User: The target is signal peptidase I from Oscillatoriophycideae: MPSESMVPTLQVDDRIFVKRDPTYRPRMGDLIVFQAPVEAIARLDAHPNTLFVKRIVGGPNQTVEVKYGRVLINDKPLAESYASLANYEWGPEKIPNGSYFVLGDNRNYSADSHVWGFLPMEDILGKAYKIYWPANRVRSLLK

The starting minibinder is: PVYLKFKGIRYRLIRLRDGDVEVDEKELLFAMLVLLLFNDDDDSESPSISSIKPFRDDKKYKVIF

In silico complex, binder last:
Amino acid sequence: MPSESMVPTLQVDDRIFVKRDPTYRPRMGDLIVFQAPVEAIARLDAHPNTLFVKRIVGGPNQTVEVKYGRVLINDKPLAESYASLANYEWGPEKIPNGSYFVLGDNRNYSADSHVWGFLPMEDILGKAYKIYWPANRVRSLLK
Amino acid sequence: PVYLKFKGIRYRLIRLRDGDVEVDEKELLFAMLVLLLFNDDDDSESPSISSIKPFRDDKKYKVIF
Repeated sequence: MPSESMVPTLQVDDRIFVKRDPTYRPRMGDLIVFQAPVEAIARLDAHPNTLFVKRIVGGPNQTVEVKYGRVLINDKPLAESYASLANYEWGPEKIPNGSYFVLGDNRNYSADSHVWGFLPMEDILGKAYKIYWPANRVRSLLK
Repeated sequence: PVYLKFKGIRYRLIRLRDGDVEVDEKELLFAMLVLLLFNDDDDSESPSISSIKPFRDDKKYKVIF
């Protein structure tokens, strides 16, 4: 299911704020909301107005690889306590300038960059900022 | 979609199951209180709820992947 791609970080019934700060510069580890890139529409047969939420695990000009279930950035393992182990391999590939590599925290249940490639910065709508509902899950997502 | 504007920043309200959805009055009030009381920006001022402006945008997005 698409909405399970960030479990356990985000649960299916969570309601979140997406912060649309014009000064925002996407950083490693950020949770972001973006509109479907062209490649995702094609590969997933998705509506052009489909929203995604994923985590940035690679940024411009970095080399990204998925191997032994884990992400490597510039040949070094990325510390990812939040993610399940991947059952796929990907790359290595250099991330183009102006683009990102994004994965769901629920690695094997996420249609993300390992399926459709790099995310152009222009498709990013904002940063997933905070869970505001349900009440017992109110928390910041800025970590 | 529904937004809250606070201190020049827009915050879009999304339910992960449904994407941009209708937000009822109670949910809107609760979201405003969370934004006011649990804002992560360091602001020692005690702002009022009237400093948060809800509004709607005509552009729709569906389903979160």

Where does it sit?

Advisor: Its second strand pairs with the target's strand from Asp14 to Arg20. Its helix covers the target's Phe17, Tyr132 and Trp133, and its last strand runs beside the target's Leu51. All structures and binding effects here are computed, not measured.

User: Judge the binder with threonine in place of Arg10, serine in place of Asp24 and proline in place of Asp41: does binding drop?

Advisor: No, it is predicted to climb, so this becomes the parent sequence for later mutants. Thr10 keeps the backbone hydrogen bond to the target's Arg20, position 24 stays out of contact, and Pro41 gives up a salt bridge to the target's Lys19. Removing a positive charge near Arg20 may help, but no mutation is tested alone.

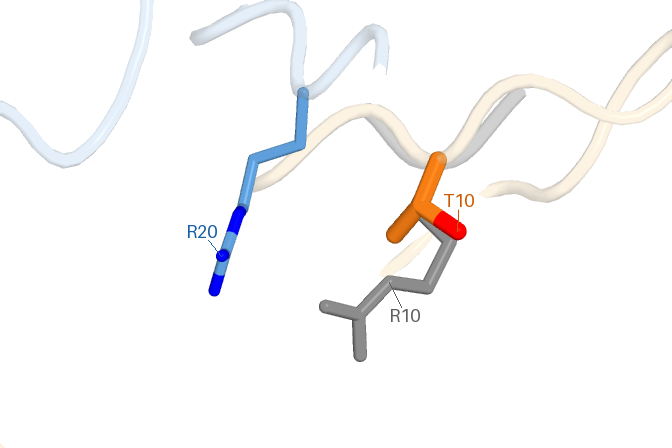
Threonine in place of Arg10 by the target's Arg20, with the old side chain gray, the new one orange and target residues blue. Throughout, dashed lines are the polar contacts of just the one model drawn; a bond that most other predictions lack is treated as absent in the text.

User: Is complex formation favoured or disfavoured by tyrosine in place of Leu35?

Advisor: Disfavoured, in the prediction. Both helix residues touch the target's Phe17, Tyr129 and Lys130, so the contacts leave the loss unexplained.

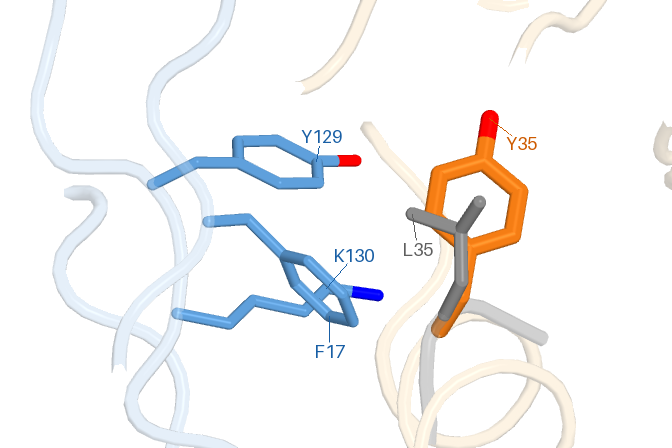
Tyrosine in place of Leu35, with the target's Phe17, Tyr129 and Lys130.

User: Is binding better with lysine in place of both Asp18 and Phe30, and tryptophan in place of Ile64?

Advisor: No, it's predicted to be worse. Trp64 settles against the target's Pro2, Leu44, Thr50 and Phe52, and position 18 stays out of contact. However, Lys30 keeps only the target's Trp133, losing Ala135 and Val138. That nonpolar patch probably suits a ring better than a charge.

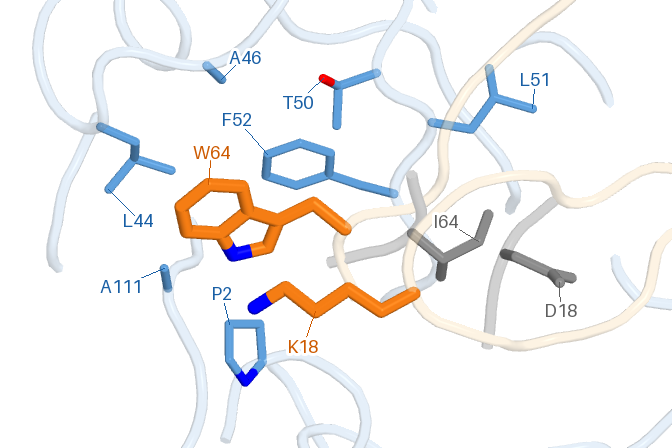
Tryptophan in place of Ile64 and lysine in place of Asp18, with target residues including Pro2, Leu44 and Phe52.

User: Does binding drop with phenylalanine in place of Tyr11, aspartate in place of Glu22 and leucine in place of Val63?

Advisor: Yes, predicted binding drops. Phe11 keeps tyrosine's contacts with the target's Phe17, Lys19 and Tyr129. Asp22 loses a faint touch on the target's Arg15, while Leu63 gains a backbone hydrogen bond to its Leu51. Some packing along the paired strands disappears, but no single cause stands out.

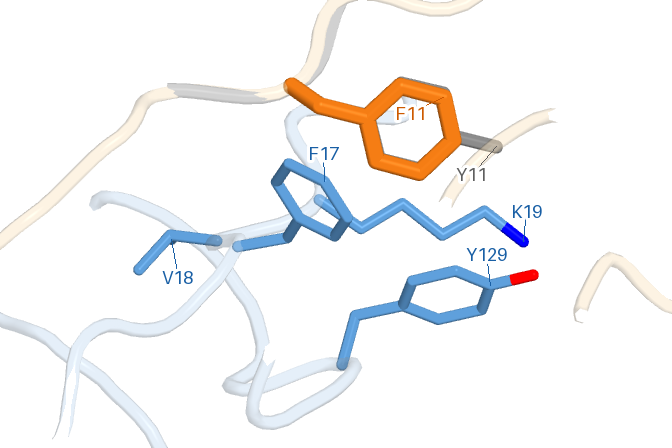
Phenylalanine in place of Tyr11, with the target's Phe17, Lys19 and Tyr129.

User: Is the complex favoured by leucine in place of both Arg12 and Arg17, with tyrosine in place of Val34?

Advisor: It is predicted to be strongly disfavoured. Leu12 adds packing on the target's Val18, but Leu17 loses a salt bridge to its Asp13 and a backbone hydrogen bond to its Val12. In the helix, Tyr34 trades the target's Tyr132 for Phe17. The lost charge pair or the bulkier ring could be responsible.

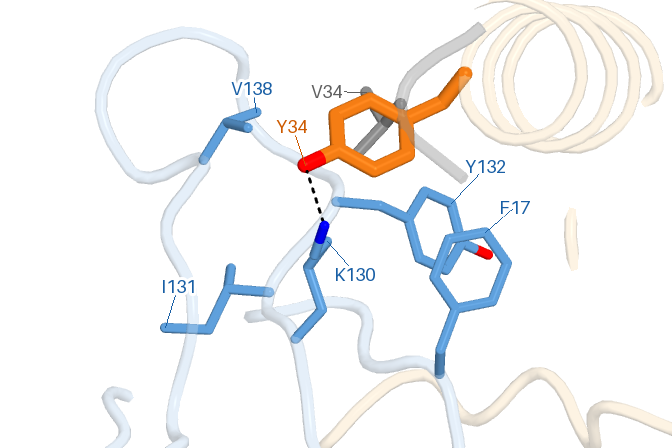
Tyrosine in place of Val34, with the target's Phe17, Lys130, Tyr132 and Val138.

User: Is binding better with just lysine in place of Asp18?

Advisor: No, it's computed to be far worse. Neither residue holds a steady target contact, but the binder's neighbouring Leu16 and Arg17 slip off the target's Val12. The effect may be indirect, through the shape or charge of this loop.

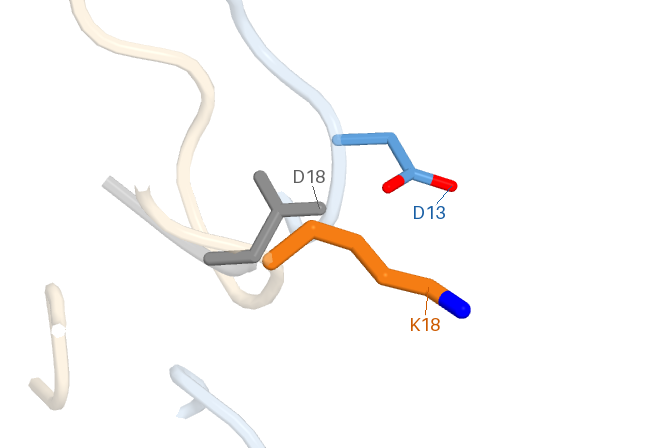
Lysine in place of Asp18, with the target's Asp13.

User: Judge tryptophan in place of Tyr11: does binding drop?

Advisor: Yes, the prediction falls steeply. The ring still lies on the target's Phe17, Lys19 and Tyr129, but the binder's Leu35 loses hold of the target's Tyr129 and Lys130. The larger ring may crowd the helix.

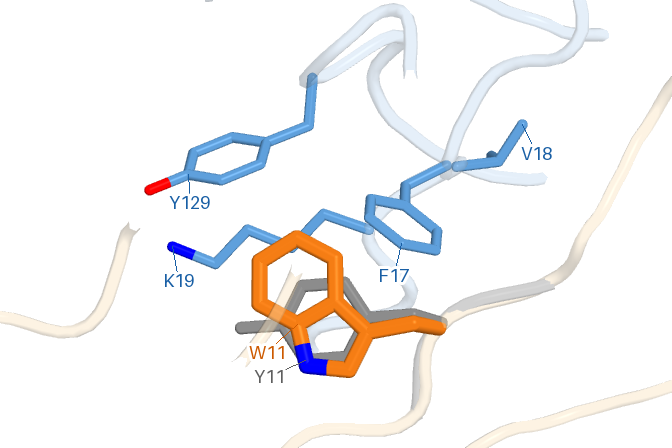
Tryptophan in place of Tyr11, with the target's Phe17, Lys19 and Tyr129.

User: Is complex formation favoured or disfavoured by phenylalanine in place of Leu13?

Advisor: Neither; the prediction is about the same, and leucine stays. Both pack on the target's Phe17 and Tyr132, though the binder's Leu4 and Tyr11 now lose contact with Phe17. Either hydrophobic side chain seems adequate.

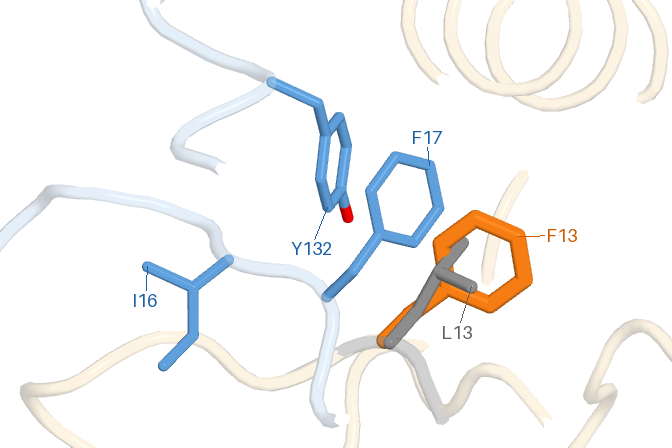
Phenylalanine in place of Leu13, with the target's Ile16, Phe17 and Tyr132.

User: Is binding better with methionine in place of Arg12, asparagine in place of Phe38 and tryptophan in place of Ile64?

Advisor: Better, yes, as modelled, and all three enter the parent sequence. Met12 keeps its backbone hydrogen bond and adds packing on the target's Val18 and Leu125. Asn38 largely lets go of the target's Lys130 and Val138. Where isoleucine only grazed the surface, Trp64 lies against the target's Leu44, Ala46, Thr50 and Phe52 and bonds to the Leu51 backbone. Added nonpolar contact plausibly helps, though the credit cannot be divided.

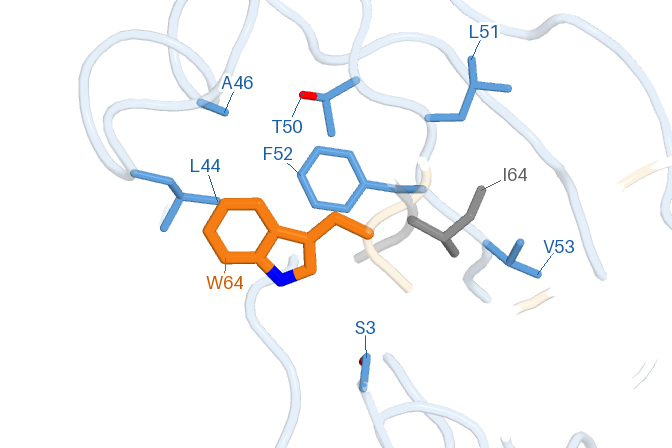
Tryptophan in place of Ile64, with target residues including Leu44, Ala46, Thr50 and Phe52.

User: Does binding drop with asparagine in place of Leu13, glycine in place of Asp18 and leucine in place of Phe30?

Advisor: Yes, a large drop is predicted. Asn13 puts a polar amide against the target's Phe17 and Tyr132, and Gly18 loses the contact with the target's Pro2 that aspartate now makes. Leu30 keeps the target's Trp133 but loses Tyr132, Ala135 and Val138. Each could contribute.

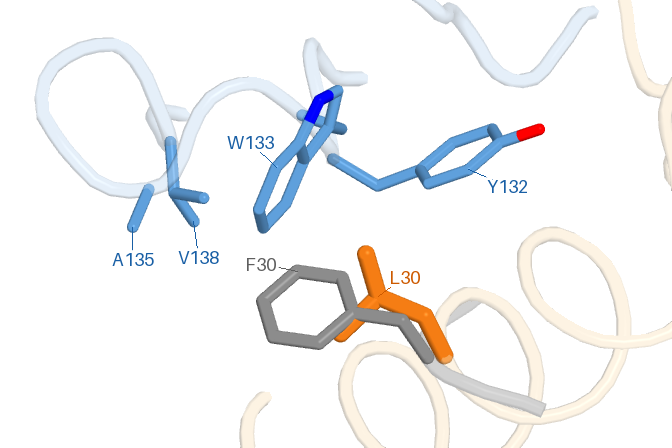
Leucine in place of Phe30, with the target's Tyr132, Trp133, Ala135 and Val138.

User: Is the complex favoured by proline in place of Arg15, phenylalanine in place of Asn38 and serine in place of Asp58?

Advisor: Predicted formation is essentially unaffected, so the parent sequence stands. Pro15 loses a salt bridge to the target's Asp13 but also removes a like charge beside the target's Arg15, and these may cancel. Phe38 makes a backbone hydrogen bond to the target's Lys130, and position 58 stays clear.

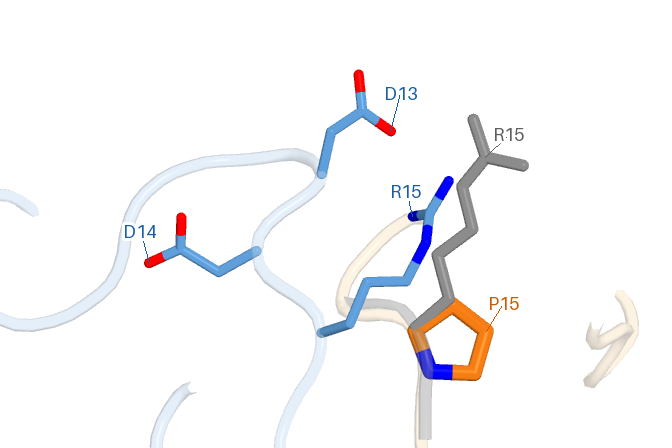
Proline in place of the binder's Arg15, with the target's Asp13, Asp14 and Arg15.

User: Is binding better with isoleucine in place of Leu16, methionine in place of Asp18 and aspartate in place of Asn38?

Advisor: No, it's expected to be worse. Ile16 keeps leucine's contacts, Met18 exchanges the target's Pro2 for a backbone hydrogen bond to Ser3, and Asp38 gains bonds to the target's Tyr129 and Lys130. Meanwhile the binder's Phe65 leaves the target's Met6 and Val12, which may outweigh those gains.

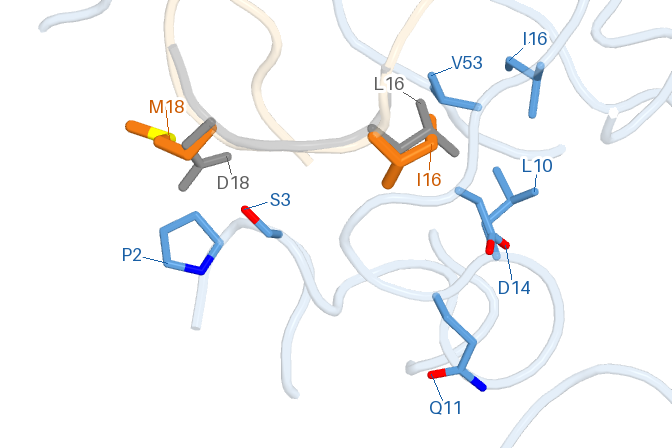
Isoleucine in place of Leu16 and methionine in place of Asp18, with target residues including Pro2, Ser3, Leu10 and Ile16.

User: Judge glutamate in place of both Leu13 and Ile14, with isoleucine in place of Leu35: does binding drop?

Advisor: Yes, predicted binding falls sharply, and the binder cannot be placed reliably. In the parent sequence these positions cover the target's Ile16, Phe17, Val18, Val33 and Tyr132. Burying two charges against that hydrophobic surface is the likely problem.

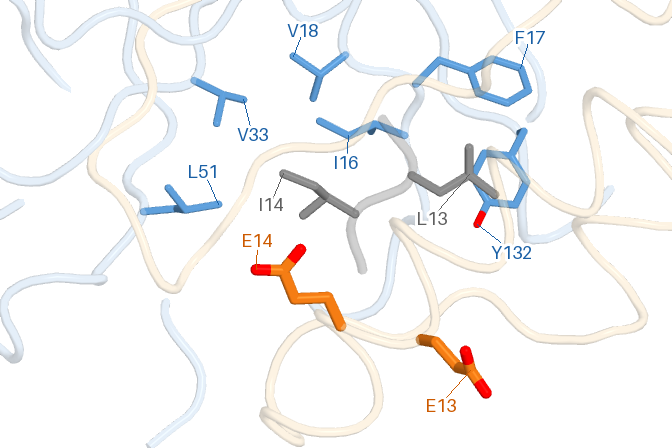
Glutamate in place of Leu13 and Ile14, laid onto the parent's pose, with the target's Ile16, Phe17, Val18 and Tyr132.

User: Is complex formation favoured by isoleucine in place of Tyr3, lysine in place of Ile9 and tyrosine in place of Asp18?

Advisor: It is disfavoured in the model. Ile3 loses a light touch on the target's Arg20, and Tyr18 only brushes its Pro2. Lys9 brings a positive charge beside the target's Lys19, so repulsion may contribute, as may the loss of Asp18.

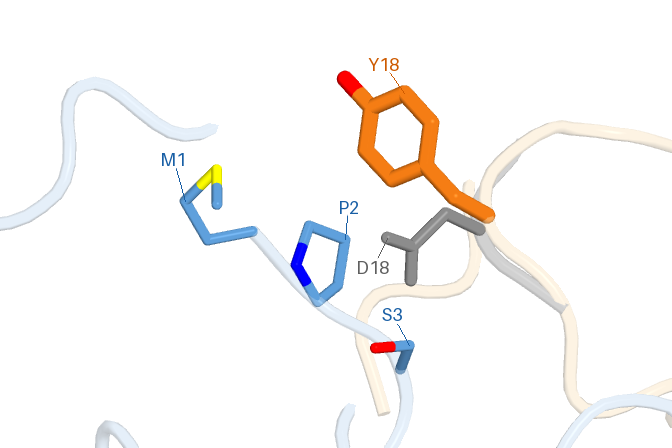
Tyrosine in place of Asp18, with the target's Met1, Pro2 and Ser3.

User: Is binding better with proline in place of Arg15 alone?

Advisor: Not better; the prediction is about unchanged, and arginine stays. Again the attraction to the target's Asp13 and the repulsion from the target's Arg15 vanish together, which fits an even trade.

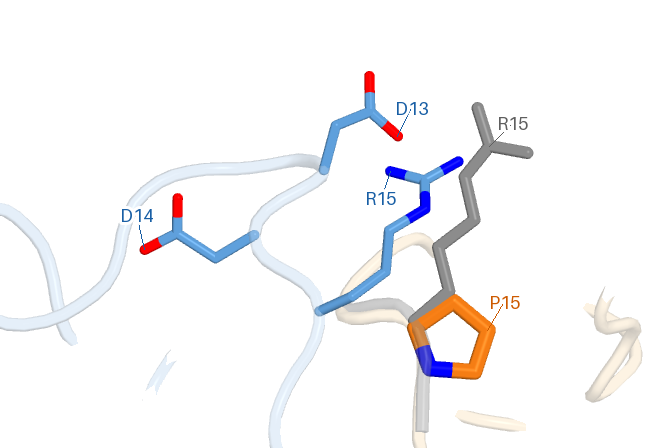
Proline in place of the binder's Arg15, with the target's Asp13, Asp14 and Arg15.

User: Does binding drop with tyrosine in place of Glu27?

Advisor: No, predicted binding climbs, and Tyr27 joins the parent sequence. Glutamate forms a salt bridge with the target's Arg15, whereas tyrosine packs on both that arginine and the target's Trp133. The binder's Glu22 picks up the salt bridge, so the ring apparently adds contact without sacrificing charge pairing.

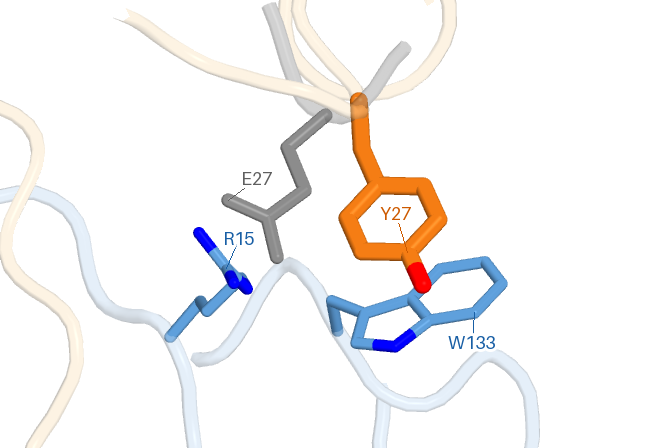
Tyrosine in place of Glu27, with the target's Arg15 and Trp133.

User: Is the complex favoured or disfavoured by tryptophan in place of Glu25?

Advisor: Disfavoured, by the prediction. Glu25 makes a salt bridge with the target's Arg15 and a hydrogen bond to its Tyr132, while tryptophan makes no lasting contact. The binder's Phe30 also loses the target's Ala135 and Val138, suggesting that the acid helps seat the helix.

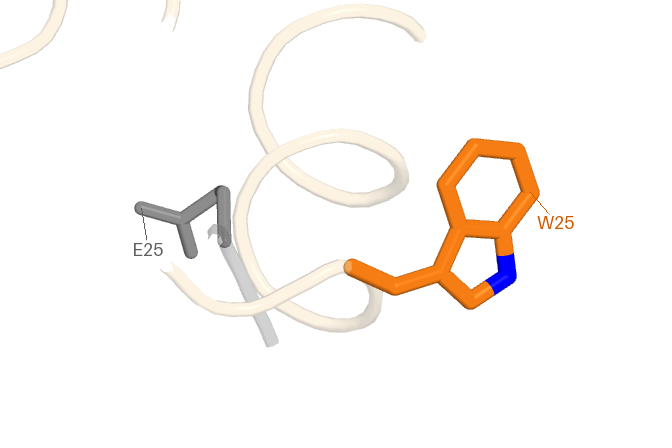
Tryptophan in place of Glu25, with the old binder laid onto the new pose and no target residue close enough to draw.

User: Is binding better with valine in place of Ile14, phenylalanine in place of Leu16 and leucine in place of Ala31?

Advisor: No, it's predicted to be far worse, with no dependable placement of the binder. In the parent sequence, Ile14 rests on the target's Val18, Leu16 on its Leu10 and Ile16, and Ala31 on its Phe17 and Tyr132. All remain hydrophobic, so size and shape probably matter.

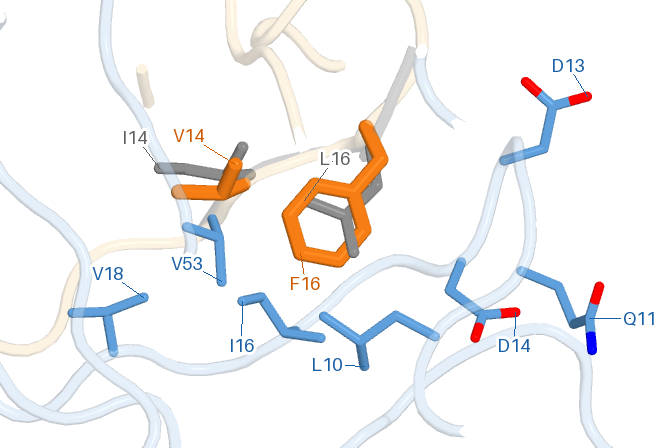
Phenylalanine in place of Leu16 and valine in place of Ile14, with target residues including Leu10, Ile16 and Val18.

User: Which design comes out best?

Advisor: The one carrying Thr10, Met12, Ser24, Tyr27, Asn38, Pro41 and Trp64. It is predicted to bind far better than the start, with a confidently modelled interface.

Its sequence is: PVYLKFKGITYMLIRLRDGDVEVSEKYLLFAMLVLLLNNDPDDSESPSISSIKPFRDDKKYKVWF

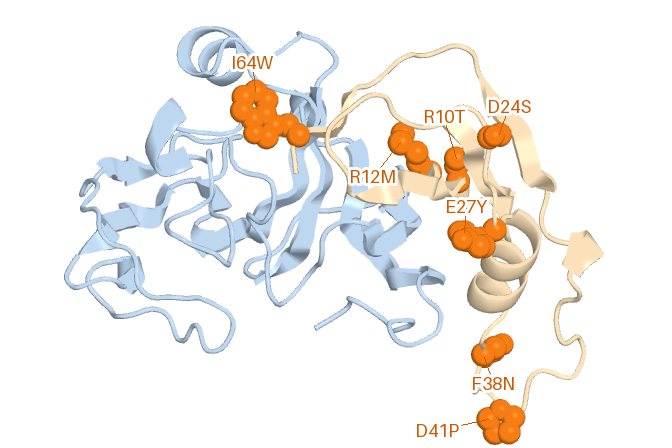
The final complex, with the target pale blue, the binder pale orange and side chains that differ from the start as orange spheres.

User: What does this target want from a binder?

Advisor: The predictions favour backbone pairing along the target's Asp13 to Arg20, supported by well-fitted hydrophobic side chains: leucine or phenylalanine at binder position 13, Ile14 and Leu16. The binder's Tyr11, Ala31 and Leu35 cover the target's Phe17, and its Phe30 spans the target's Trp133, Ala135 and Val138. Around the target's Arg15, they favour an acid at binder position 25 and tyrosine at 27. The binder's Trp64 suits the patch at the target's Leu44 and Phe52, though it is never tested alone.

They disfavour larger rings at binder positions 11 and 35 and, judging from combined mutations, polar residues at 13 and 14 or loss of the ring at 30. They also argue against replacing the binder's Asp18: it makes little contact, yet every mutant lacking it is predicted to bind worse.